# A nanobody against an Aeropyrum FeoA-like protein

Our target is a ferrous iron transporter FeoA-like domain-containing protein from Aeropyrum sp., possibly just one domain of it. The site spans helices, strands and their neighboring loops, and our binder is a nanobody.

Target sequence: MGRYGLTIMPLSVARAGSVNVTIREVKVDDELKFRLYYMGLFPGASIRIIRNDGFSPVIVEVQESLIAISRDTADSILVEVEEMW

Starting nanobody: QVQLQESGGGLVMTGGSLRLSCAVSGRIRSTLRVAWFRQAPGKEREFVSGMKWSGDSTYSADSVKDRFTISRDKTKNTVYLQMNSLKPEDTAVYYCAATNVVDGTRIYDADYYIYWGQGTQVTVSS

Predicted complex (target, then binder):
């Protein structure tokens, strides 16, 4: 068991390979929110961050599907991540 | 996940036609978008034509919209690109690509596409 903490941050800055990533808030208009929820991206959902290079769309895995998310949308999704130290 | 396999490339004379095929396998969601991109030597990969897996909406680059038609056969899980009136400028490796995109923006941008085939060469001779 290593040392770790839970940190809230926008999905747009969460690193690929982060451990135990959980969606906490989805701060977008209702139309986009329903599309996100339909794809499994809702508060409490666990996801894996597959690609985040800082400028391209963020690619996440949720419910065994890979999904591309624009930088602007990722800025509006808050996630809780487990960080070492 | 989703796997893509292109076929149908080859050598064709200017003014000729080719039909490319992209076999789609794996987990196909109604949110899936499939597109063709192409890349000529020394150039960036560029969008050619795309469509939603569900529905009949298609999108094509202005340079090909009167000559190329994208379509799909859901029973064979295959996406096609019918290329007519081919020009030497169409010479490139053609890639089939797919993605699931939630916000619908920038669907012409290769960075949004998650799954890629190996590519098929199309050569248009004078």
């Amino acid at each position: 068991m290593g040392r770790y903490g839970l940190t809230i941050m926008p999905l747009s800055v969460a690193r690929a390979g982060s451990v135990n990533v959980t969606i906490r808030e989805v701060k977008v208009d209702d139309e986009l929110k329903f599309r996100l929820y339909y794809m499994g991206l809702f508060p409490g959902a666990s996801i894996r961050i597959i690609r985040n290079d800082g400028f391209s769309p963020v690619i996440v895995e949720v419910q065994e599907s890979l999904i591309a998310i624009s930088r602007d949308t990722a800025d509006s999704i808050l996630v809780e991540v487990e960080e070492m130290w | 996940q989703v796997q893509l396999q292109e076929s149908g490339g080859g050598l064709v004379m200017t003014g000729g036609s080719l039909r490319l095929s992209c076999a789609v396998s794996g987990r196909i969601r109604s949110t899936l978008r499939v597109a063709w991109f192409r890349q000529a030597p020394g150039k960036e990969r560029e969008f050619v034509s795309g469509m939603k897996w569900s529905g009949d909406s298609t999108y094509s680059a202005d340079s090909v919209k009167d000559r190329f038609t994208i379509s799909r056969d859901k029973t064979k899980n295959t996406v096609y690109l019918q290329m007519n009136s081919l020009k030497p400028e169409d010479t490139a490796v053609y890639y089939c690509a797919a993605t699931n995109v939630v916000d619908g923006t920038r669907i012409y941008d290769a960075d949004y596409y998650i799954y890629w085939g190996q590519g098929t060469q199309v050569t248009v001779s004078s």

Nothing here has been made or measured: structures and outcomes alike are computed. Numbering is sequential along each chain, with no antibody scheme. Each variant makes one swap in the parent, the best design so far.

## 1. I114L

We examine binding for I114L, and the prediction is a large loss relative to the parent. In the binder's CDR3, Ile114 rests against the target's Ile59, Leu66, Ile67 and Ala68. Leucine keeps all but Ala68. The two side chains are equally large but branch differently, so shape may matter here.

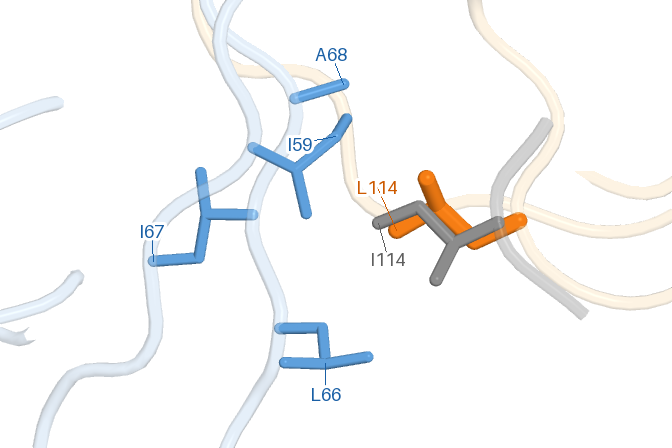
I114L beside target Ile59, Leu66, Ile67 and Ala68, with the old side chain gray, the new one orange and target residues blue. The close-ups each come from a single predicted structure, whose polar contacts are dashed; the text goes by what most predictions agree on, which may be fewer bonds.

## 2. N100W

What N100W does to predicted binding is weaken it sharply. Asn100, in CDR3, touches the target's Met39 and Ile67 and hydrogen-bonds to the Leu66 backbone. Tryptophan keeps Met39 and a backbone bond with Ala68, but loses Ile67 and the Leu66 bond. The binder's Thr31 and Tyr115 lose contacts too, suggesting that the bulky ring disturbs its surroundings.

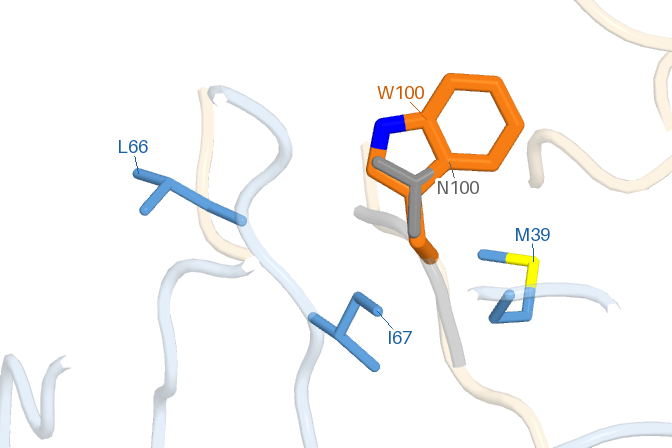
N100W with target Met39, Leu66 and Ile67.

## 3. Y112G

With Y112G, modelled binding goes down. The CDR3 ring of Tyr112 lies against the target's Pro57 and Ser70, whereas glycine only grazes Pro57 and Ala68. The binder's Asp111 gains a hydrogen bond to target Ser56, apparently too little to replace the ring.

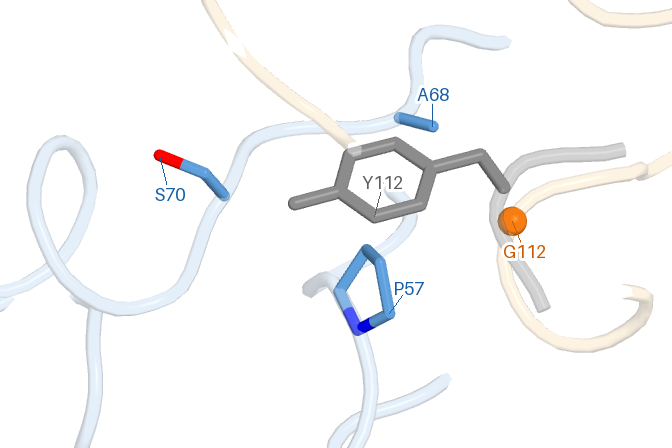
Y112G with target Pro57, Ala68 and Ser70.

## 4. T99S

For T99S, the computed result is a loss against the parent. Either side chain at this CDR3 position only brushes the target's Ala68, and the binder's Val102 even gains contact with target Ile67. The contacts leave this loss unexplained.

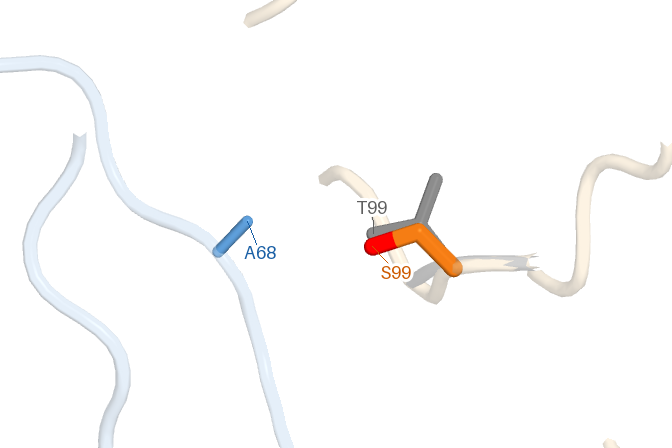
T99S near target Ala68.

## 5. I114R

I114R is predicted to weaken binding greatly. Where isoleucine sat on the target's Ile59, Leu66, Ile67 and Ala68, arginine leaves us without a reliable model of the complex. A long, charged side chain probably suits this hydrophobic patch poorly.

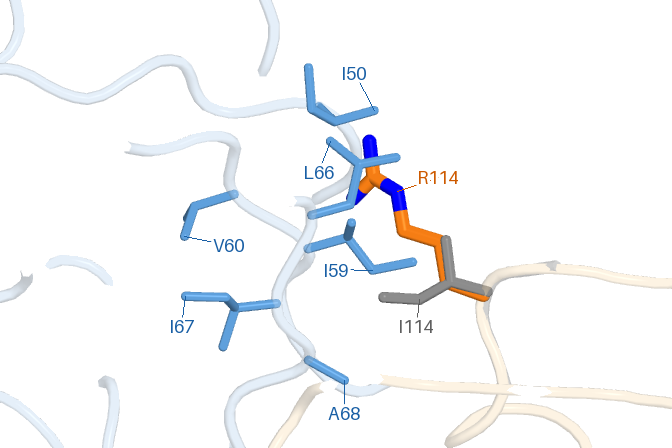
I114R laid onto the parent's pose, near target Ile59, Leu66, Ile67 and Ala68.

## 6. I114P

With I114P, predicted binding goes up. Proline retains only the target's Ile59 and Leu66, so leucine's lost Ala68 contact cannot alone explain that earlier result. The binder's Gln1 gains hydrogen bonds to target Glu61 and the Glu64 backbone, and Tyr112 reaches Ala68, although Asp103 loses its bond to the Ser70 backbone. Proline restricts the backbone and may set the loop favorably. This variant becomes the parent.

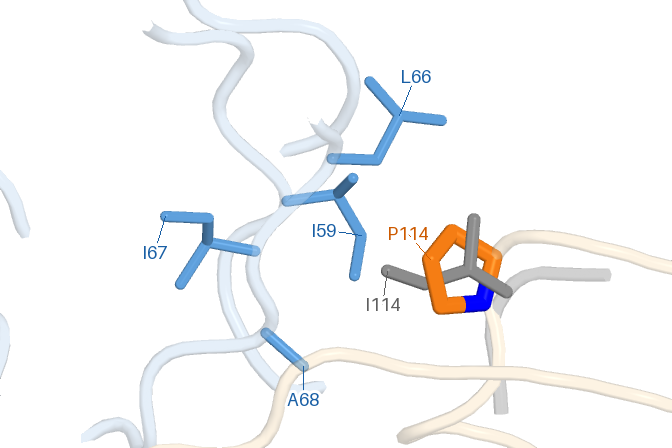
I114P with target Ile59, Leu66, Ile67 and Ala68.

## 7. Y112I

For Y112I, the prediction is a loss relative to our new parent. Tyrosine covers the target's Pro57, Ala68 and Ser70, while isoleucine reaches only Pro57. Despite some new contacts elsewhere, it seems that a hydrophobic side chain needs a ring's breadth to span this surface.

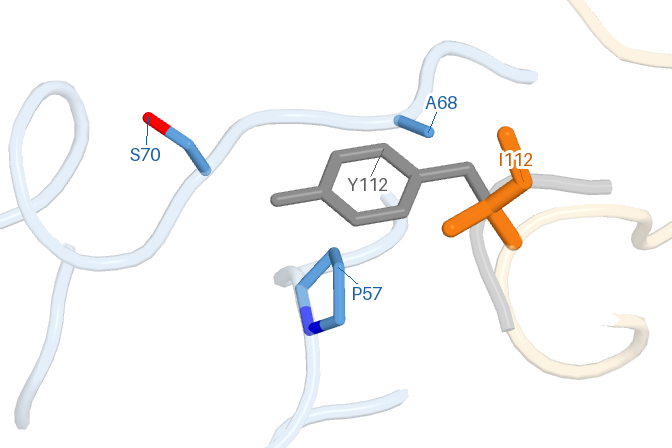
Y112I with target Pro57, Ala68 and Ser70.

## 8. D103N

What D103N does to computed binding is weaken it severely. Asp103, in CDR3, hydrogen-bonds to the target's Ser70; with asparagine, no dependable bound arrangement emerges. The shape is nearly identical, which points to a need for the carboxylate, with its negative charge and two accepting oxygens.

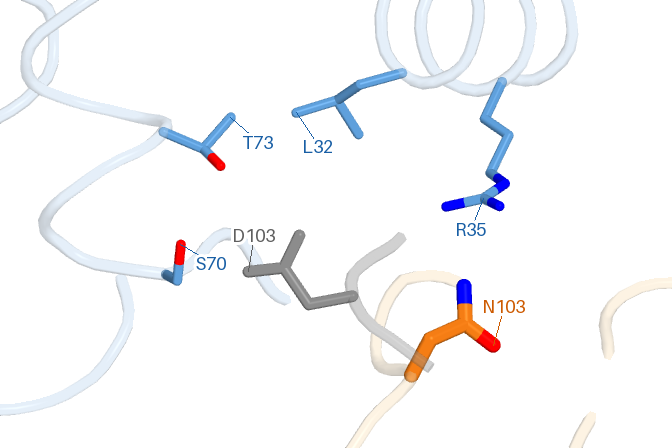
D103N laid onto the parent's pose, near target Leu32, Arg35, Ser70 and Thr73.

## 9. Y112W

With Y112W, expected binding rises. Tryptophan meets the same target residues as tyrosine: Pro57, Ala68 and Ser70. The binder's Val102 and Asp103 gain bonds to the backbones of Ala68 and Ser70 respectively, while Gln1 loses its Glu64 bond and Asn100 its Met39 contact. The broader ring plausibly seats the loop better, and we carry it forward alongside Pro114.

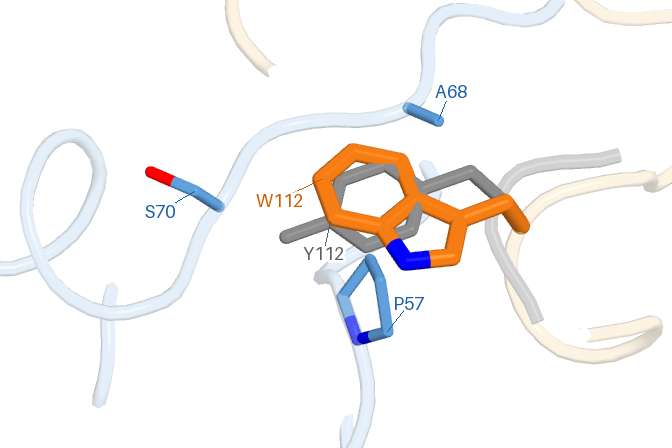
Y112W with target Pro57, Ala68 and Ser70.

## 10. T31L

The modelled result for T31L is a large loss. Thr31, in CDR1, nestles against the target's Tyr38 and Met39, and the leucine variant cannot be placed with confidence. Leucine is bigger and has no hydroxyl, and either difference could be responsible.

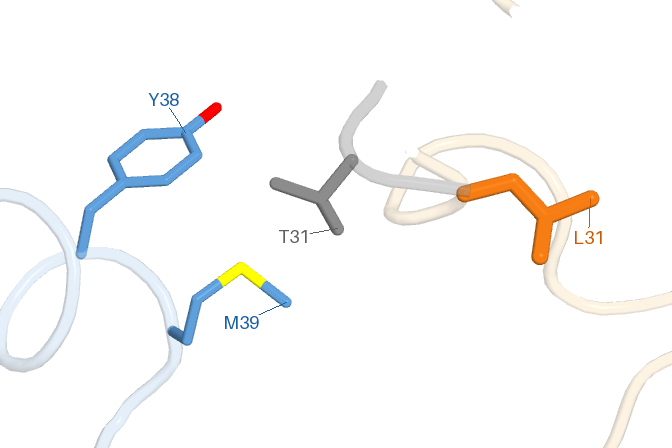
T31L with target Tyr38 and Met39.

## 11. D111S

D111S leaves predicted binding about as it is. Serine gives up this CDR3 aspartate's packing and hydrogen bond with the target's Ser56, but keeps the backbone bond to Arg51. The side chain therefore looks dispensable. With no clear gain, the parent keeps Asp111.

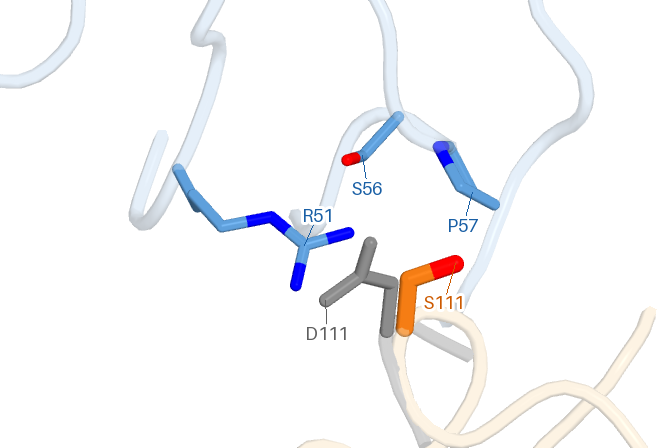
D111S with target Arg51, Ser56 and Pro57.

## 12. T31I

With T31I, computed binding falls steeply. Isoleucine branches as threonine does, yet it gives up the target's Tyr38 and Met39 and makes no stable contact. The binder's Arg29 loses its bonds to their backbones, and Asn100 its bond to Ala68. Together with leucine, this suggests that the position needs something small or polar.

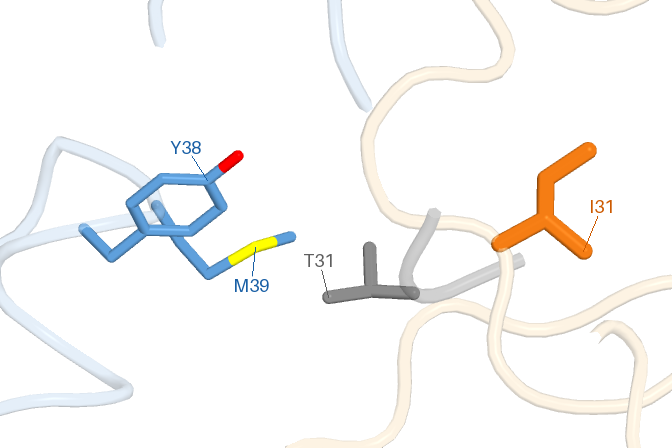
T31I with target Tyr38 and Met39.

## 13. R29L

For R29L, we predict parity with the parent. Arg29, in CDR1, touches the target's Met39 and hydrogen-bonds to the Tyr38 and Met39 backbones; leucine merely skims Ser65. Those bonds apparently add little overall, perhaps because water competes for them. Arginine stays.

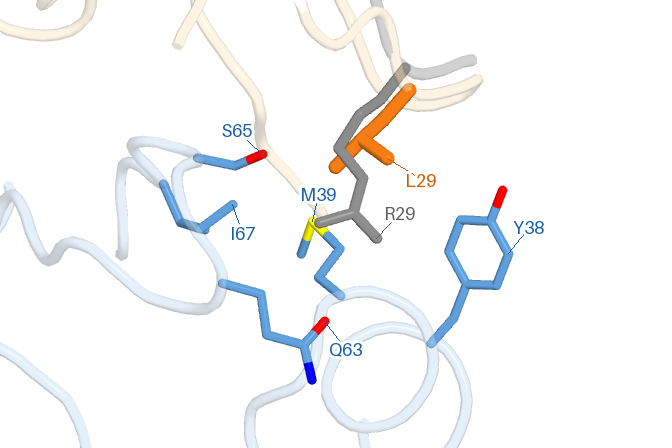
R29L with target Tyr38, Met39 and Ser65.

## 14. N100V

What N100V does to modelled binding is weaken it. Valine keeps the target's Ile67 and the Ala68 backbone bond, and adds Met39, but its side chain cannot hydrogen-bond to Leu66. Bonds from the binder's Arg29 and Val102 also rearrange. Both replacements for asparagine lose the Leu66 bond, so we infer that it matters.

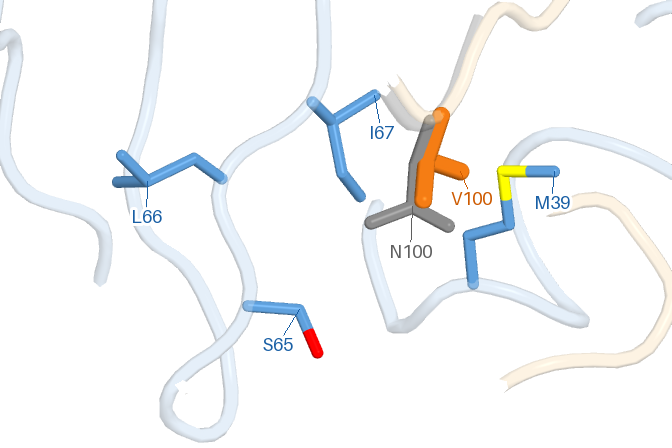
N100V with target Met39, Leu66 and Ile67.

## 15. D103H

With D103H, predicted binding drops a long way. In this parent, Asp103 hydrogen-bonds to the target's Ser70, its backbone included, and to Thr73. Histidine yields no trustworthy complex. Like asparagine, it can form hydrogen bonds but lacks the negative charge, which again implicates the carboxylate.

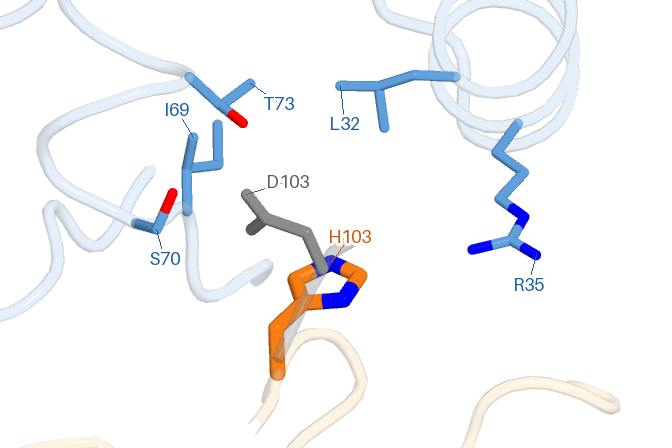
D103H laid onto the parent's pose, near target Arg35, Ser70 and Thr73.

## 16. V101I

For V101I, the computed outcome is a large loss. Val101, in CDR3, scarcely reaches the target's Met39 and Ala68, and isoleucine scarcely reaches Leu66 and Ala68. Next door, the binder's Val102 loses its Met39 contact. The extra bulk may shift the loop, though these contacts hardly explain so big a drop.

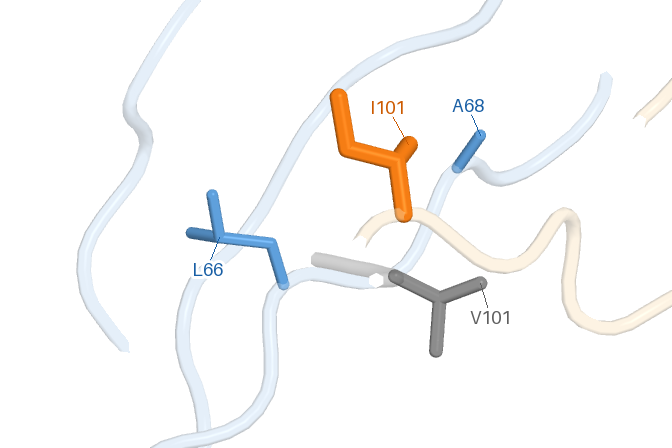
V101I near target Leu66 and Ala68, with the parent laid onto the variant's pose.

## 17. V101P

What V101P does to predicted binding is strengthen it. Proline, like valine, makes only glancing contact with the target's Met39 and Ala68. However, the binder's Val102 gains a backbone hydrogen bond to target Arg35, and Gln1 recovers its bond to the Glu64 backbone. The benefit probably comes through loop shape, and we keep the swap.

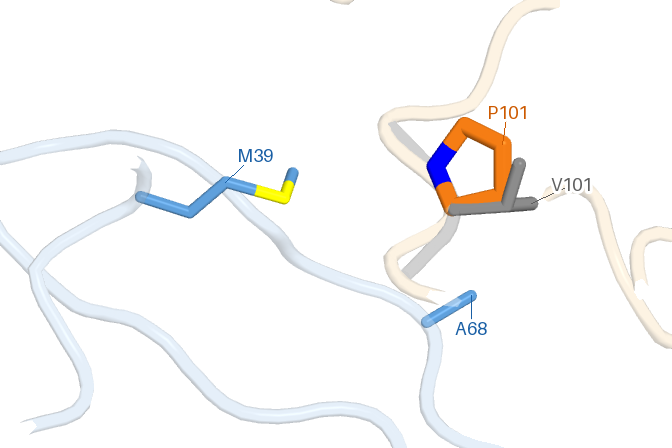
V101P with target Met39 and Ala68.

## What this target wants

The best design combines I114P, Y112W and V101P, all in CDR3, and is predicted to bind far better than the starting nanobody, with a confidently modelled interface.

Final nanobody: QVQLQESGGGLVMTGGSLRLSCAVSGRIRSTLRVAWFRQAPGKEREFVSGMKWSGDSTYSADSVKDRFTISRDKTKNTVYLQMNSLKPEDTAVYYCAATNPVDGTRIYDADWYPYWGQGTQVTVSS

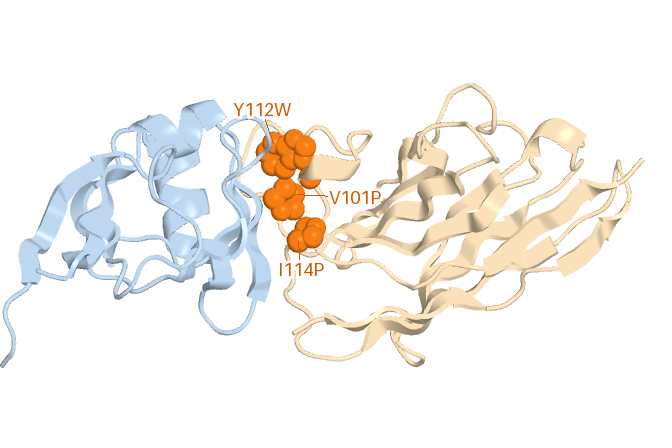
The final complex, with the target pale blue, the binder pale orange and the side chains changed by I114P, Y112W and V101P as orange spheres.

The predictions favor a CDR3 that lies along the target from Leu66 to Ser70. They favor asparagine at binder position 100, bonding to the Leu66 backbone, and aspartate at 103, bonding to Ser70 and Thr73. Between them, Val102, never itself swapped, touches the target's Leu36, Met39 and Ile69. Position 112 does best with a broad aromatic ring over target Pro57, Ala68 and Ser70. Proline is favored at 114, against target Ile59 and Leu66, and at 101, in both cases probably for shaping the loop.

Threonine is preferred at binder position 99, for unclear reasons, and at 31, against the target's Tyr38 and Met39. The binder's Arg29 and Asp111 look more forgiving, each on the evidence of one swap.

The predictions argue against larger hydrophobic residues at binder position 31, trading away the amide at 100 or the carboxylate at 103, and removing the ring at 112. They also warn against assuming that a similar side chain is safe: isoleucine at 101 and leucine at 114 are both expected to cost a great deal of binding.